Antibody recognition of a DUF86 domain-containing protein

A tryptophan on a helix, flanked by glutamates, marked the site on the target, a DUF86 domain-containing protein from Bacteroidales. The binder was an antibody Fv. All structures and binding outcomes were computed predictions, and none was measured in a laboratory.

Target sequence: MSYNKELAINILKQIEKAILLIQNRTLEIHSASDFLTNPDNVEKLDAACMQFIAIGESLKGLDKVTNKELLSTDSNIPWSRIMGLRDIIAHHYFDIDAEEIWWIIENELEPLLKAVQAFIHKLSL

Starting Fv: VH: QVQLVQSGAEVKKPGASVKVSCKAFGYNVVDYAIHWVRQAPGQGLEWVGWIVFNSGNTRYAQKFQGRVTMTRDTSISTAYMELSRLRSDDTAVYYCARGATEYRLRAFGYWGQGTMVTVSS VL: DIQMTQSPSSVSASVGDRVTIACQASQSVIKSLNWYQQRPGKAPQLLIYKASNLQSGVPSRFSGSGSGTDFTLTINSLQPEDFATYYCQQSLDAPLTFGGGTKLEIK

Backbone model:
Amino acid sequence: MSYNKELAINILKQIEKAILLIQNRTLEIHSASDFLTNPDNVEKLDAACMQFIAIGESLKGLDKVTNKELLSTDSNIPWSRIMGLRDIIAHHYFDIDAEEIWWIIENELEPLLKAVQAFIHKLSL
Amino acid sequence: QVQLVQSGAEVKKPGASVKVSCKAFGYNVVDYAIHWVRQAPGQGLEWVGWIVFNSGNTRYAQKFQGRVTMTRDTSISTAYMELSRLRSDDTAVYYCARGATEYRLRAFGYWGQGTMVTVSS
Amino acid sequence: DIQMTQSPSSVSASVGDRVTIACQASQSVIKSLNWYQQRPGKAPQLLIYKASNLQSGVPSRFSGSGSGTDFTLTINSLQPEDFATYYCQQSLDAPLTFGGGTKLEIK
């Protein structure tokens, strides 16, 4: 390894924290339309979007710190698509599809969390 | 040239199980889910469920919950649907489908050729 | 579950005609509504995604419109290959649900 492991671990822990916040704040959401049923749930959608922006930025920073050598070791995670979500949200916030955000939360967020936690463990050895 | 190729027709007796396969070509399977949609003879389309290749996460329509199991093997780019405790009204063509490139999750741009499952005594 | 109702269940038309097919959702699906064509003995083919976007390779005589609960597929200047069954499908919430179909027959 030819990169700063302590910095990479710190970035990974920020990503882990952001993922856990999304999961905790959306425990009562069960469908895309649930986000849209009342102002409180719209606020949960907004909060999730802010965390996804932070995750995307942190993943880009992690690739830079690791010379793109860490994330590529897990080919089962769609890293480029997750990073691209930051750009979509940042530029098209008022047009964001609730079903896209919910799909990520429902189907992709837990595998991402596990991959991040595995990287933290690997780099801490 | 995205392509989905399904296993061949099956004839089963009531109470048996069937496992249909769907092999994917021409794309990275971890970026998409595989959906299963069935069509009874002379009838409309009915969504059965999905499986997400990267996570293995599944979602099933309520009427199939407890009888359907969807699995995948990422190493051979293949998804499977197994339906148990078959009955005559399960006779249908079973399609696998992938989302369109422009709307990749839930609008079905690519379909397998279909697998006829016939349940008869 | 979001129920999708198509009308009419069948329509007879001639080559060159303009045909409209309606689809109504039991609750708003915003623009998360897709259209498929199915020829006899074939898998369905996607025509329109997200209410009005034409899928790549689909002729421009097909168009979609609507939002919320009411949607329309329009076929301008019917061709012989357009005689098929058409389905709408909502993609906002699981379970993903289809309309009952509209069979377009030659007059």

Numbering is sequential along each chain and follows no antibody convention. Each mutant was compared with its parent, the best design up to that point.

1. With heavy-chain D31->P + L105->I, the predicted grip on the target loosened sharply. In the parent, L105 of CDR-H3 lay against target E100 and W103, while D31 of CDR-H1 only grazed target P78 and R81. The mutant could not be placed with confidence. Proline may have distorted its loop, or the branched isoleucine may have fitted poorly beside the tryptophan. Neither swap was kept.

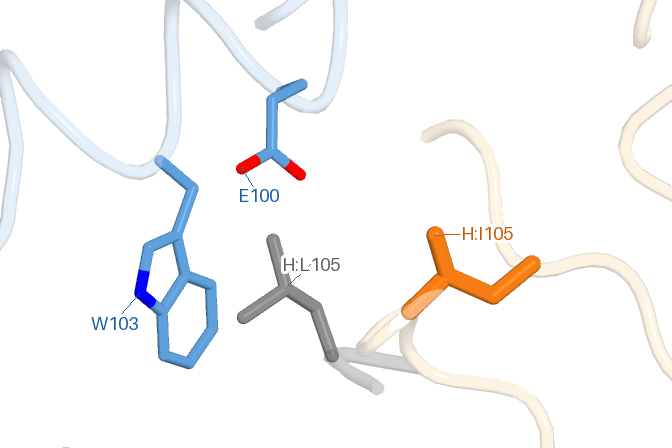
Heavy-chain L105->I laid onto the parent's pose near target E100 and W103, with the old side chain gray, the new one orange and target residues blue. In every panel, a dashed line is a polar contact in that particular model; the text counts only contacts that most of the models share.

2. The binder was changed by heavy-chain A33->Y + R59->H, and predicted binding was severely impaired. The small A33 had rested on target W103, and R59 of CDR-H2 had formed a salt bridge with target E106. No reliable pose emerged, but tyrosine plausibly crowded the tryptophan, and a shorter, mostly neutral histidine would be a poor partner for the glutamate. The parent stood.

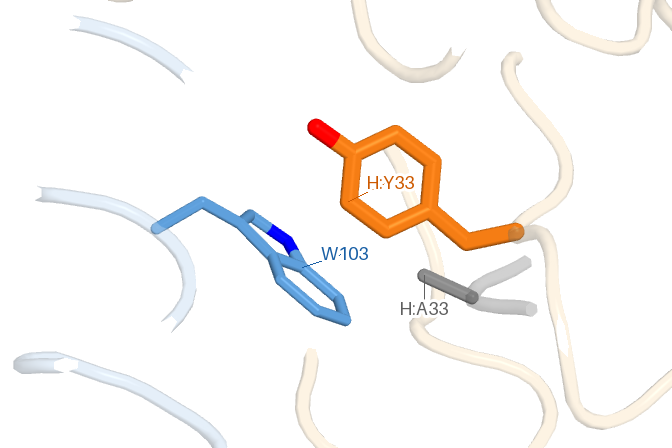
Heavy-chain A33->Y beside target W103.

3. For light-chain L92->R + D93->H, computed affinity fell far below the parent's. In CDR-L3, L92 had packed against target A32, while D93 had hydrogen-bonded to the backbone of target A32 and S33 and to the serine's side chain. Aspartate suits the exposed amides at the start of a helix, where basic residues would probably be less welcome. The mutant's pose was uncertain, and it was set aside.

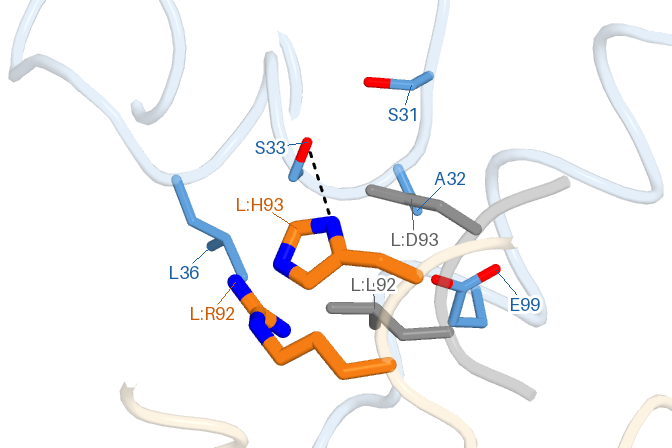
Light-chain L92->R + D93->H with target S31, A32, S33, L36 and E99.

4. The modelled grip of the light-chain Q27->G + D93->I mutant was much looser. Q27 had made no lasting contact, whereas isoleucine could not reproduce the aspartate's hydrogen bonds to target A32 and S33. Loss of D93, shared with the previous mutant, was the likelier cause, although that swap was never isolated and no trustworthy pose was obtained. The parent was retained.

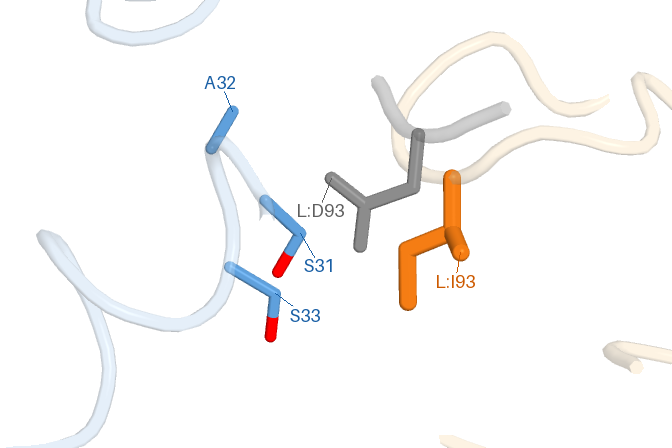
Light-chain D93->I near target S31, A32 and S33.

5. The binder received heavy-chain R104->W + light-chain I30->Y, and predicted binding was enhanced. R104 had formed a salt bridge with target E100 but pressed against the like-charged target R81. The tryptophan spread over target D97, E99, E100 and W103 and hydrogen-bonded to E100. In CDR-L1, Y30 settled on target L36, which isoleucine had scarcely reached. Heavy-chain Y103 moved its hydrogen bond from target E99 to E100 and met R81, while heavy-chain S55 lost its bond to target N107. Relief of repulsion and fuller packing may both have contributed. This mutant became the parent.

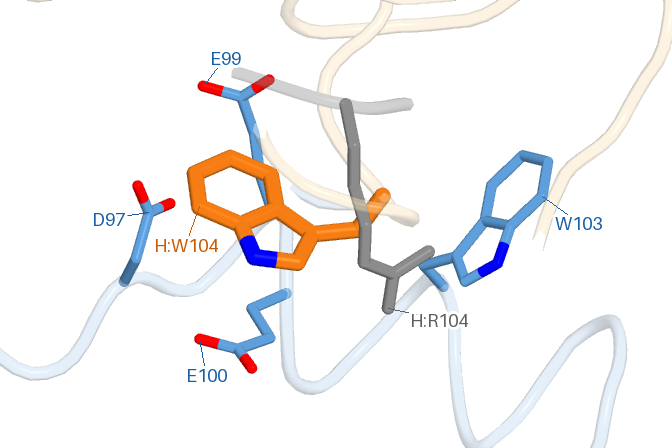
Heavy-chain R104->W with target D97, E99, E100 and W103, the old binder laid onto the new pose.

6. With heavy-chain V52->K + light-chain S32->E, expected affinity dropped steeply. V52 had nestled against target W103 and N107, and S32 had hydrogen-bonded to target E99. Without a dependable pose the reasons could only be inferred: lysine put a long, charged side chain at a compact packing site, and glutamate set one acid against another. Both swaps were discarded.

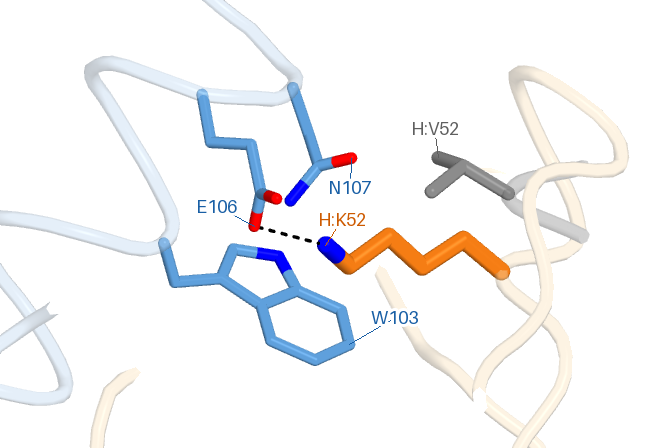
Heavy-chain V52->K among target W103, E106 and N107.

7. Heavy-chain N54->G tightened the predicted grip. This CDR-H2 asparagine had only brushed target N76 and P78, and glycine stayed in faint touch with N76, so direct contacts explained little. Elsewhere, heavy-chain D31 gained a salt bridge with target R81. Glycine may have eased the turn of the loop or removed a side chain for which there was little room. The swap was carried forward.

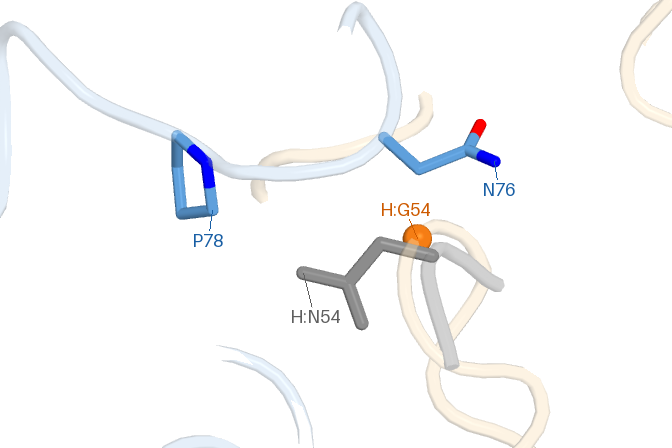
Heavy-chain N54->G near target N76 and P78.

8. Changing the binder by heavy-chain V30->I + R106->G had no clear net effect on computed binding. V30 had skimmed target S75, and the larger isoleucine lay against target N76 and P78. Glycine gave up the arginine's salt bridge with target E99 and its packing on target W103, and the bridge from heavy-chain D31 to target R81 also lapsed. Gains and losses may have cancelled. The parent stayed.

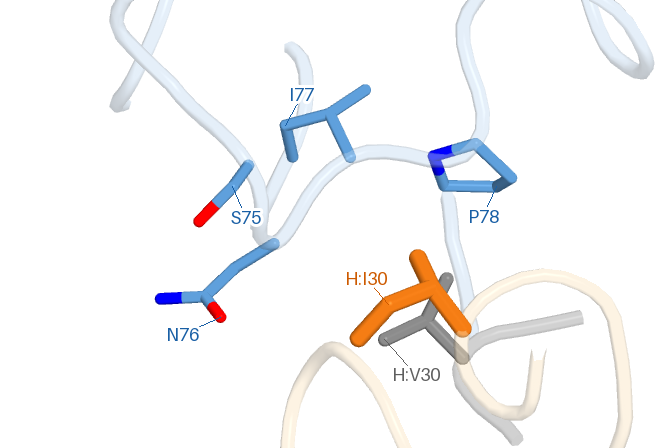
Heavy-chain V30->I beside target S75, N76, I77 and P78.

9. For heavy-chain G54->D, predicted affinity decreased relative to the parent. Where glycine had hardly met target N76, aspartate brought a negative charge close to target E108. Repulsion was a reasonable explanation, although glycine had also outranked neutral asparagine, so size or backbone freedom probably mattered too. Glycine was kept.

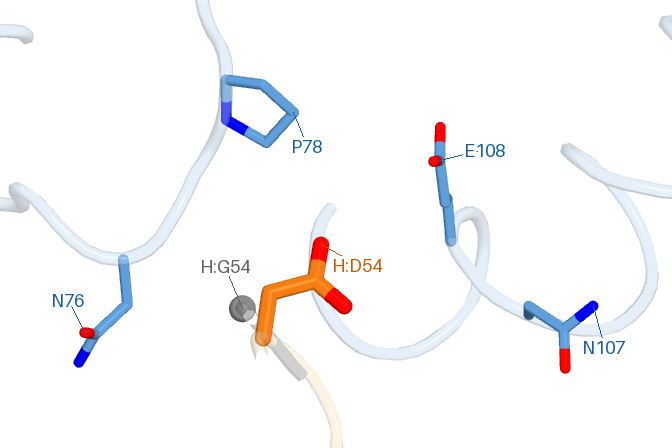
Heavy-chain G54->D with target N76, P78, N107 and E108.

10. The modelled grip of the light-chain Y30->M mutant neither tightened nor loosened appreciably. Methionine lay on target L36 as tyrosine had, and heavy-chain D31 gained a backbone hydrogen bond to target R81. A side chain able to reach the leucine seemed sufficient, with or without a ring. Tyrosine remained in the parent.

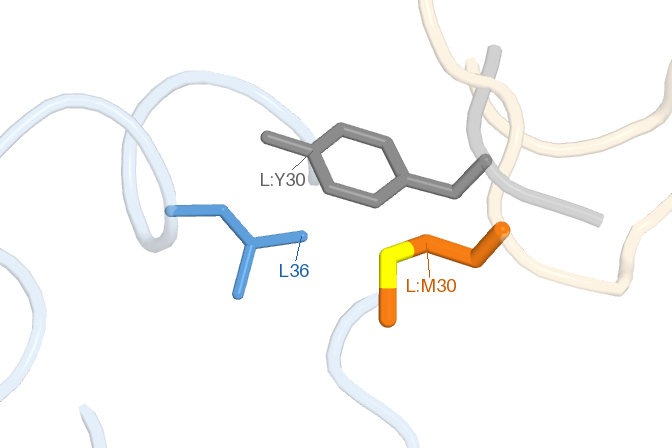
Light-chain Y30->M beside target L36.

11. The binder was altered by heavy-chain W50->H + light-chain S91->N, with little net change in predicted binding. W50 had packed against target W103, E106 and N107. The smaller histidine preserved the contact with W103 and a hydrogen bond to N107, perhaps the essential parts of that role, and heavy-chain H35 also came against target W103. Heavy-chain Y103 shifted from target R81 toward I88. Light-chain position 91 stayed at the fringe of target E99. Neither swap was adopted.

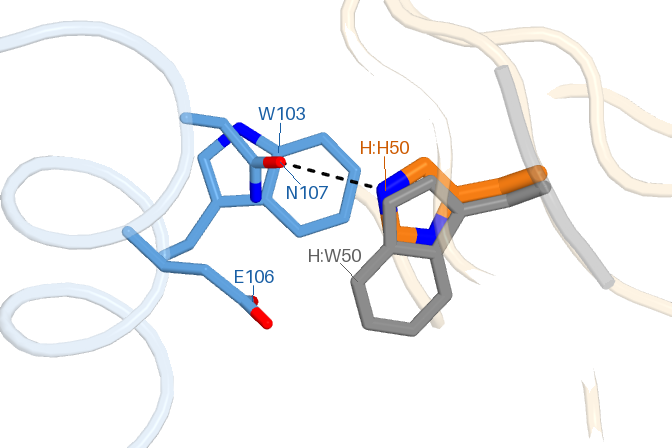
Heavy-chain W50->H with target W103, E106 and N107.

12. With heavy-chain Y103->L + W104->I, computed affinity rose above the parent's. The tyrosine had contacted target R81, E100, W103 and I104, whereas leucine rested on target I88. Isoleucine only grazed target E100, leaving the acidic patch that the binder's tryptophan had covered, and the aromatic residues' hydrogen bonds to E100 vanished. Their neighbours gained, however: heavy-chain L105 met target W103, the backbone of heavy-chain E102 bonded to target R81, and heavy-chain R106 bonded to the backbone of target E99. The smaller pair may have let CDR-H3 seat better as a whole, even though heavy-chain D31 lost its salt bridge. Both swaps entered the parent.

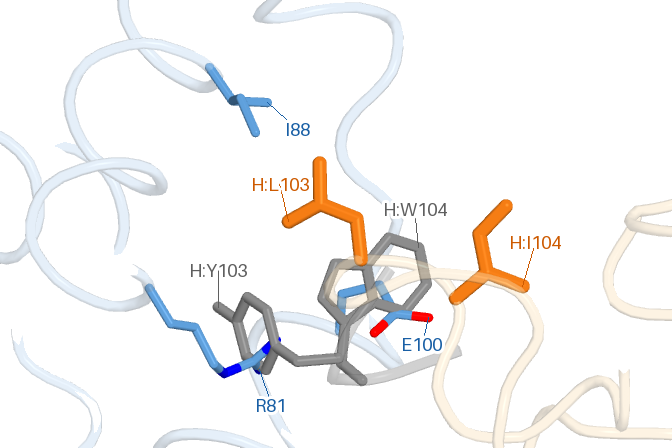
Heavy-chain Y103->L + W104->I with target R81, I88 and E100, the old binder laid onto the new pose.

13. Heavy-chain V30->I + R106->L left the expected grip about the same. Isoleucine extended the valine's contact with target N76 to P78. Leucine kept the arginine's packing on target E99 and W103 but lost its salt bridge with E100 and its hydrogen bond to the E99 backbone. Either those polar contacts were worth little or the added packing offset them. The parent was unchanged.

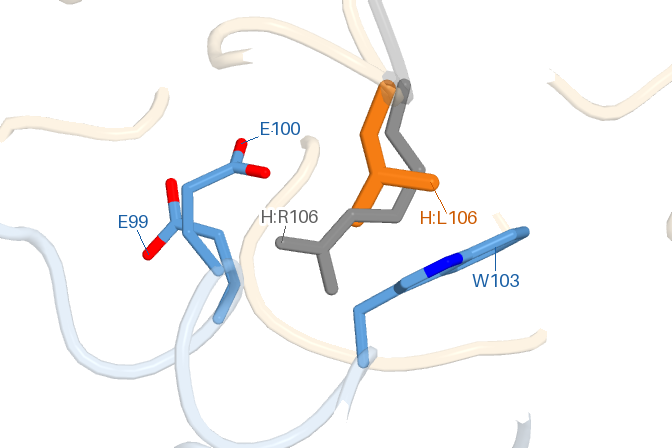
Heavy-chain R106->L near target E99, E100 and W103.

14. The binder took heavy-chain D31->Q + light-chain L92->S, and a large impairment of predicted binding followed. D31 had leaned on target R81, and glutamine reached target P78 and hydrogen-bonded to S80 and the R81 backbone. Serine, however, retained only a trace of the leucine's packing on target A32 and S33, and heavy-chain R106 lost its bridge to target E100. The new hydrogen bonds apparently could not repay these losses, though neither swap could be blamed alone. The pair was dropped.

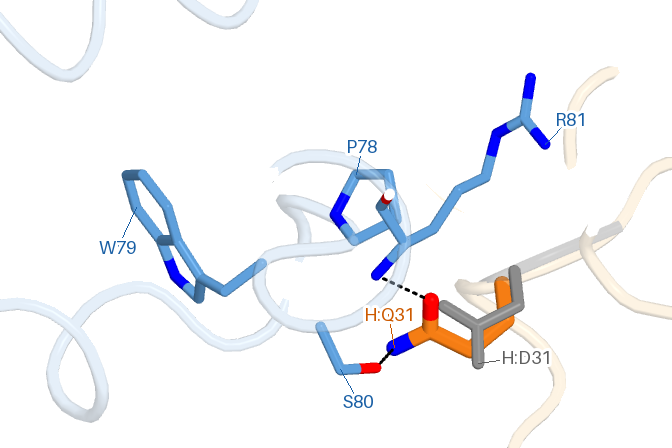
Heavy-chain D31->Q with target P78, W79, S80 and R81.

15. For heavy-chain G54->L + I104->T, modelled affinity was far lower than the parent's. Unlike glycine, leucine pressed on target P78, E108 and P111, while threonine lost the isoleucine's faint contact with target E100. Heavy-chain W50 came away from target E106 and N107, forfeiting its hydrogen bond. Bulk at position 54 may have displaced CDR-H2, consistent with the earlier results there, but the threonine could also have contributed. The parent stood.

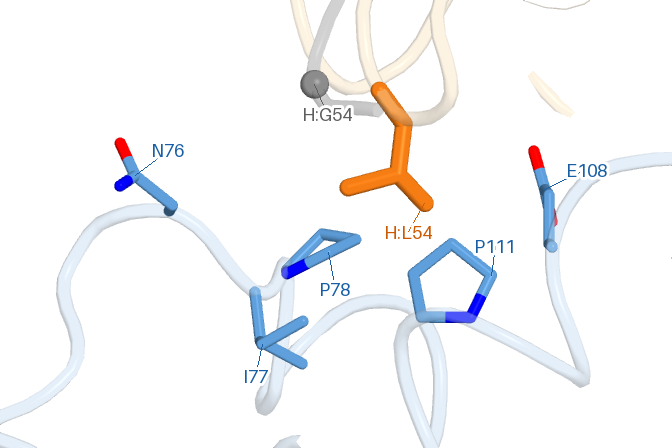
Heavy-chain G54->L among target N76, I77, P78, E108 and P111.

16. The predicted grip of the heavy-chain V30->I + E102->P mutant roughly matched the parent's. Isoleucine added target I77 and P78 to the valine's contact with N76. Proline preserved the backbone hydrogen bond to target R81, suggesting that the glutamate side chain was dispensable, and also packed against that arginine. The contacts did not explain why the extra packing brought no gain. The swaps were not kept.

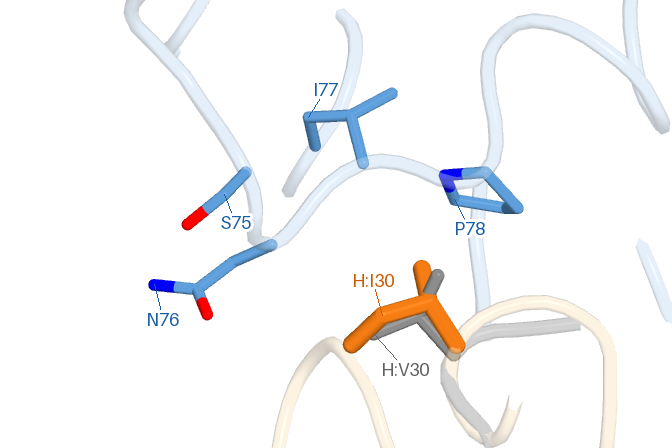
Heavy-chain V30->I near target S75, N76, I77 and P78.

The best design overall was mutant 12, whose predicted binding ranked far above the start's and whose interface was modelled with confidence. Its net swaps were heavy-chain N54->G + Y103->L + R104->I and light-chain I30->Y.

Final Fv: VH: QVQLVQSGAEVKKPGASVKVSCKAFGYNVVDYAIHWVRQAPGQGLEWVGWIVFGSGNTRYAQKFQGRVTMTRDTSISTAYMELSRLRSDDTAVYYCARGATELILRAFGYWGQGTMVTVSS VL: DIQMTQSPSSVSASVGDRVTIACQASQSVYKSLNWYQQRPGKAPQLLIYKASNLQSGVPSRFSGSGSGTDFTLTINSLQPEDFATYYCQQSLDAPLTFGGGTKLEIK

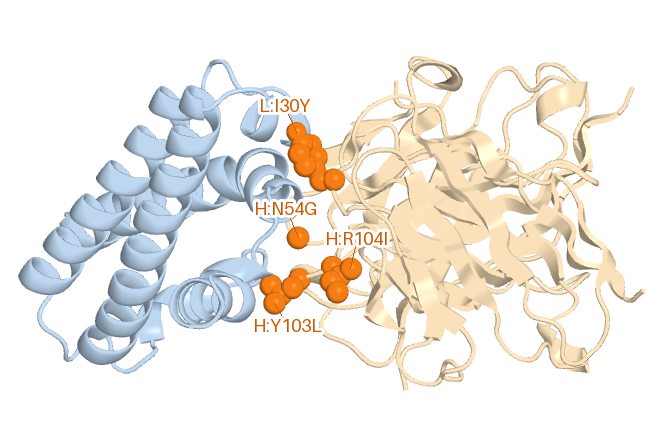
The whole final complex, with the target pale blue, the binder pale orange and side chains that differ from the start as orange spheres.

The predictions favored a binder that enclosed target W103 with a small residue at heavy-chain 33, aliphatic side chains at 52 and 105, and a ring at 50 able to hydrogen-bond to target N107. They preferred glycine at heavy-chain 54, and leucine with isoleucine at heavy-chain 103 and 104 over the aromatic pair. Around this core, heavy-chain R59 and R106 and light-chain S32 and K50 met the target's acids, although R106 was replaceable when heavy-chain 30 was isoleucine. On the light chain, the favored arrangement was tyrosine or methionine at 30 for target L36, with leucine at 92 and aspartate at 93 against target A32 and S33. The changes to avoid, inferred mostly from paired swaps, were bulk or charge at heavy-chain 33, 52 and 54, acids facing target E99 or E108, and loss of the CDR-L3 leucine or aspartate.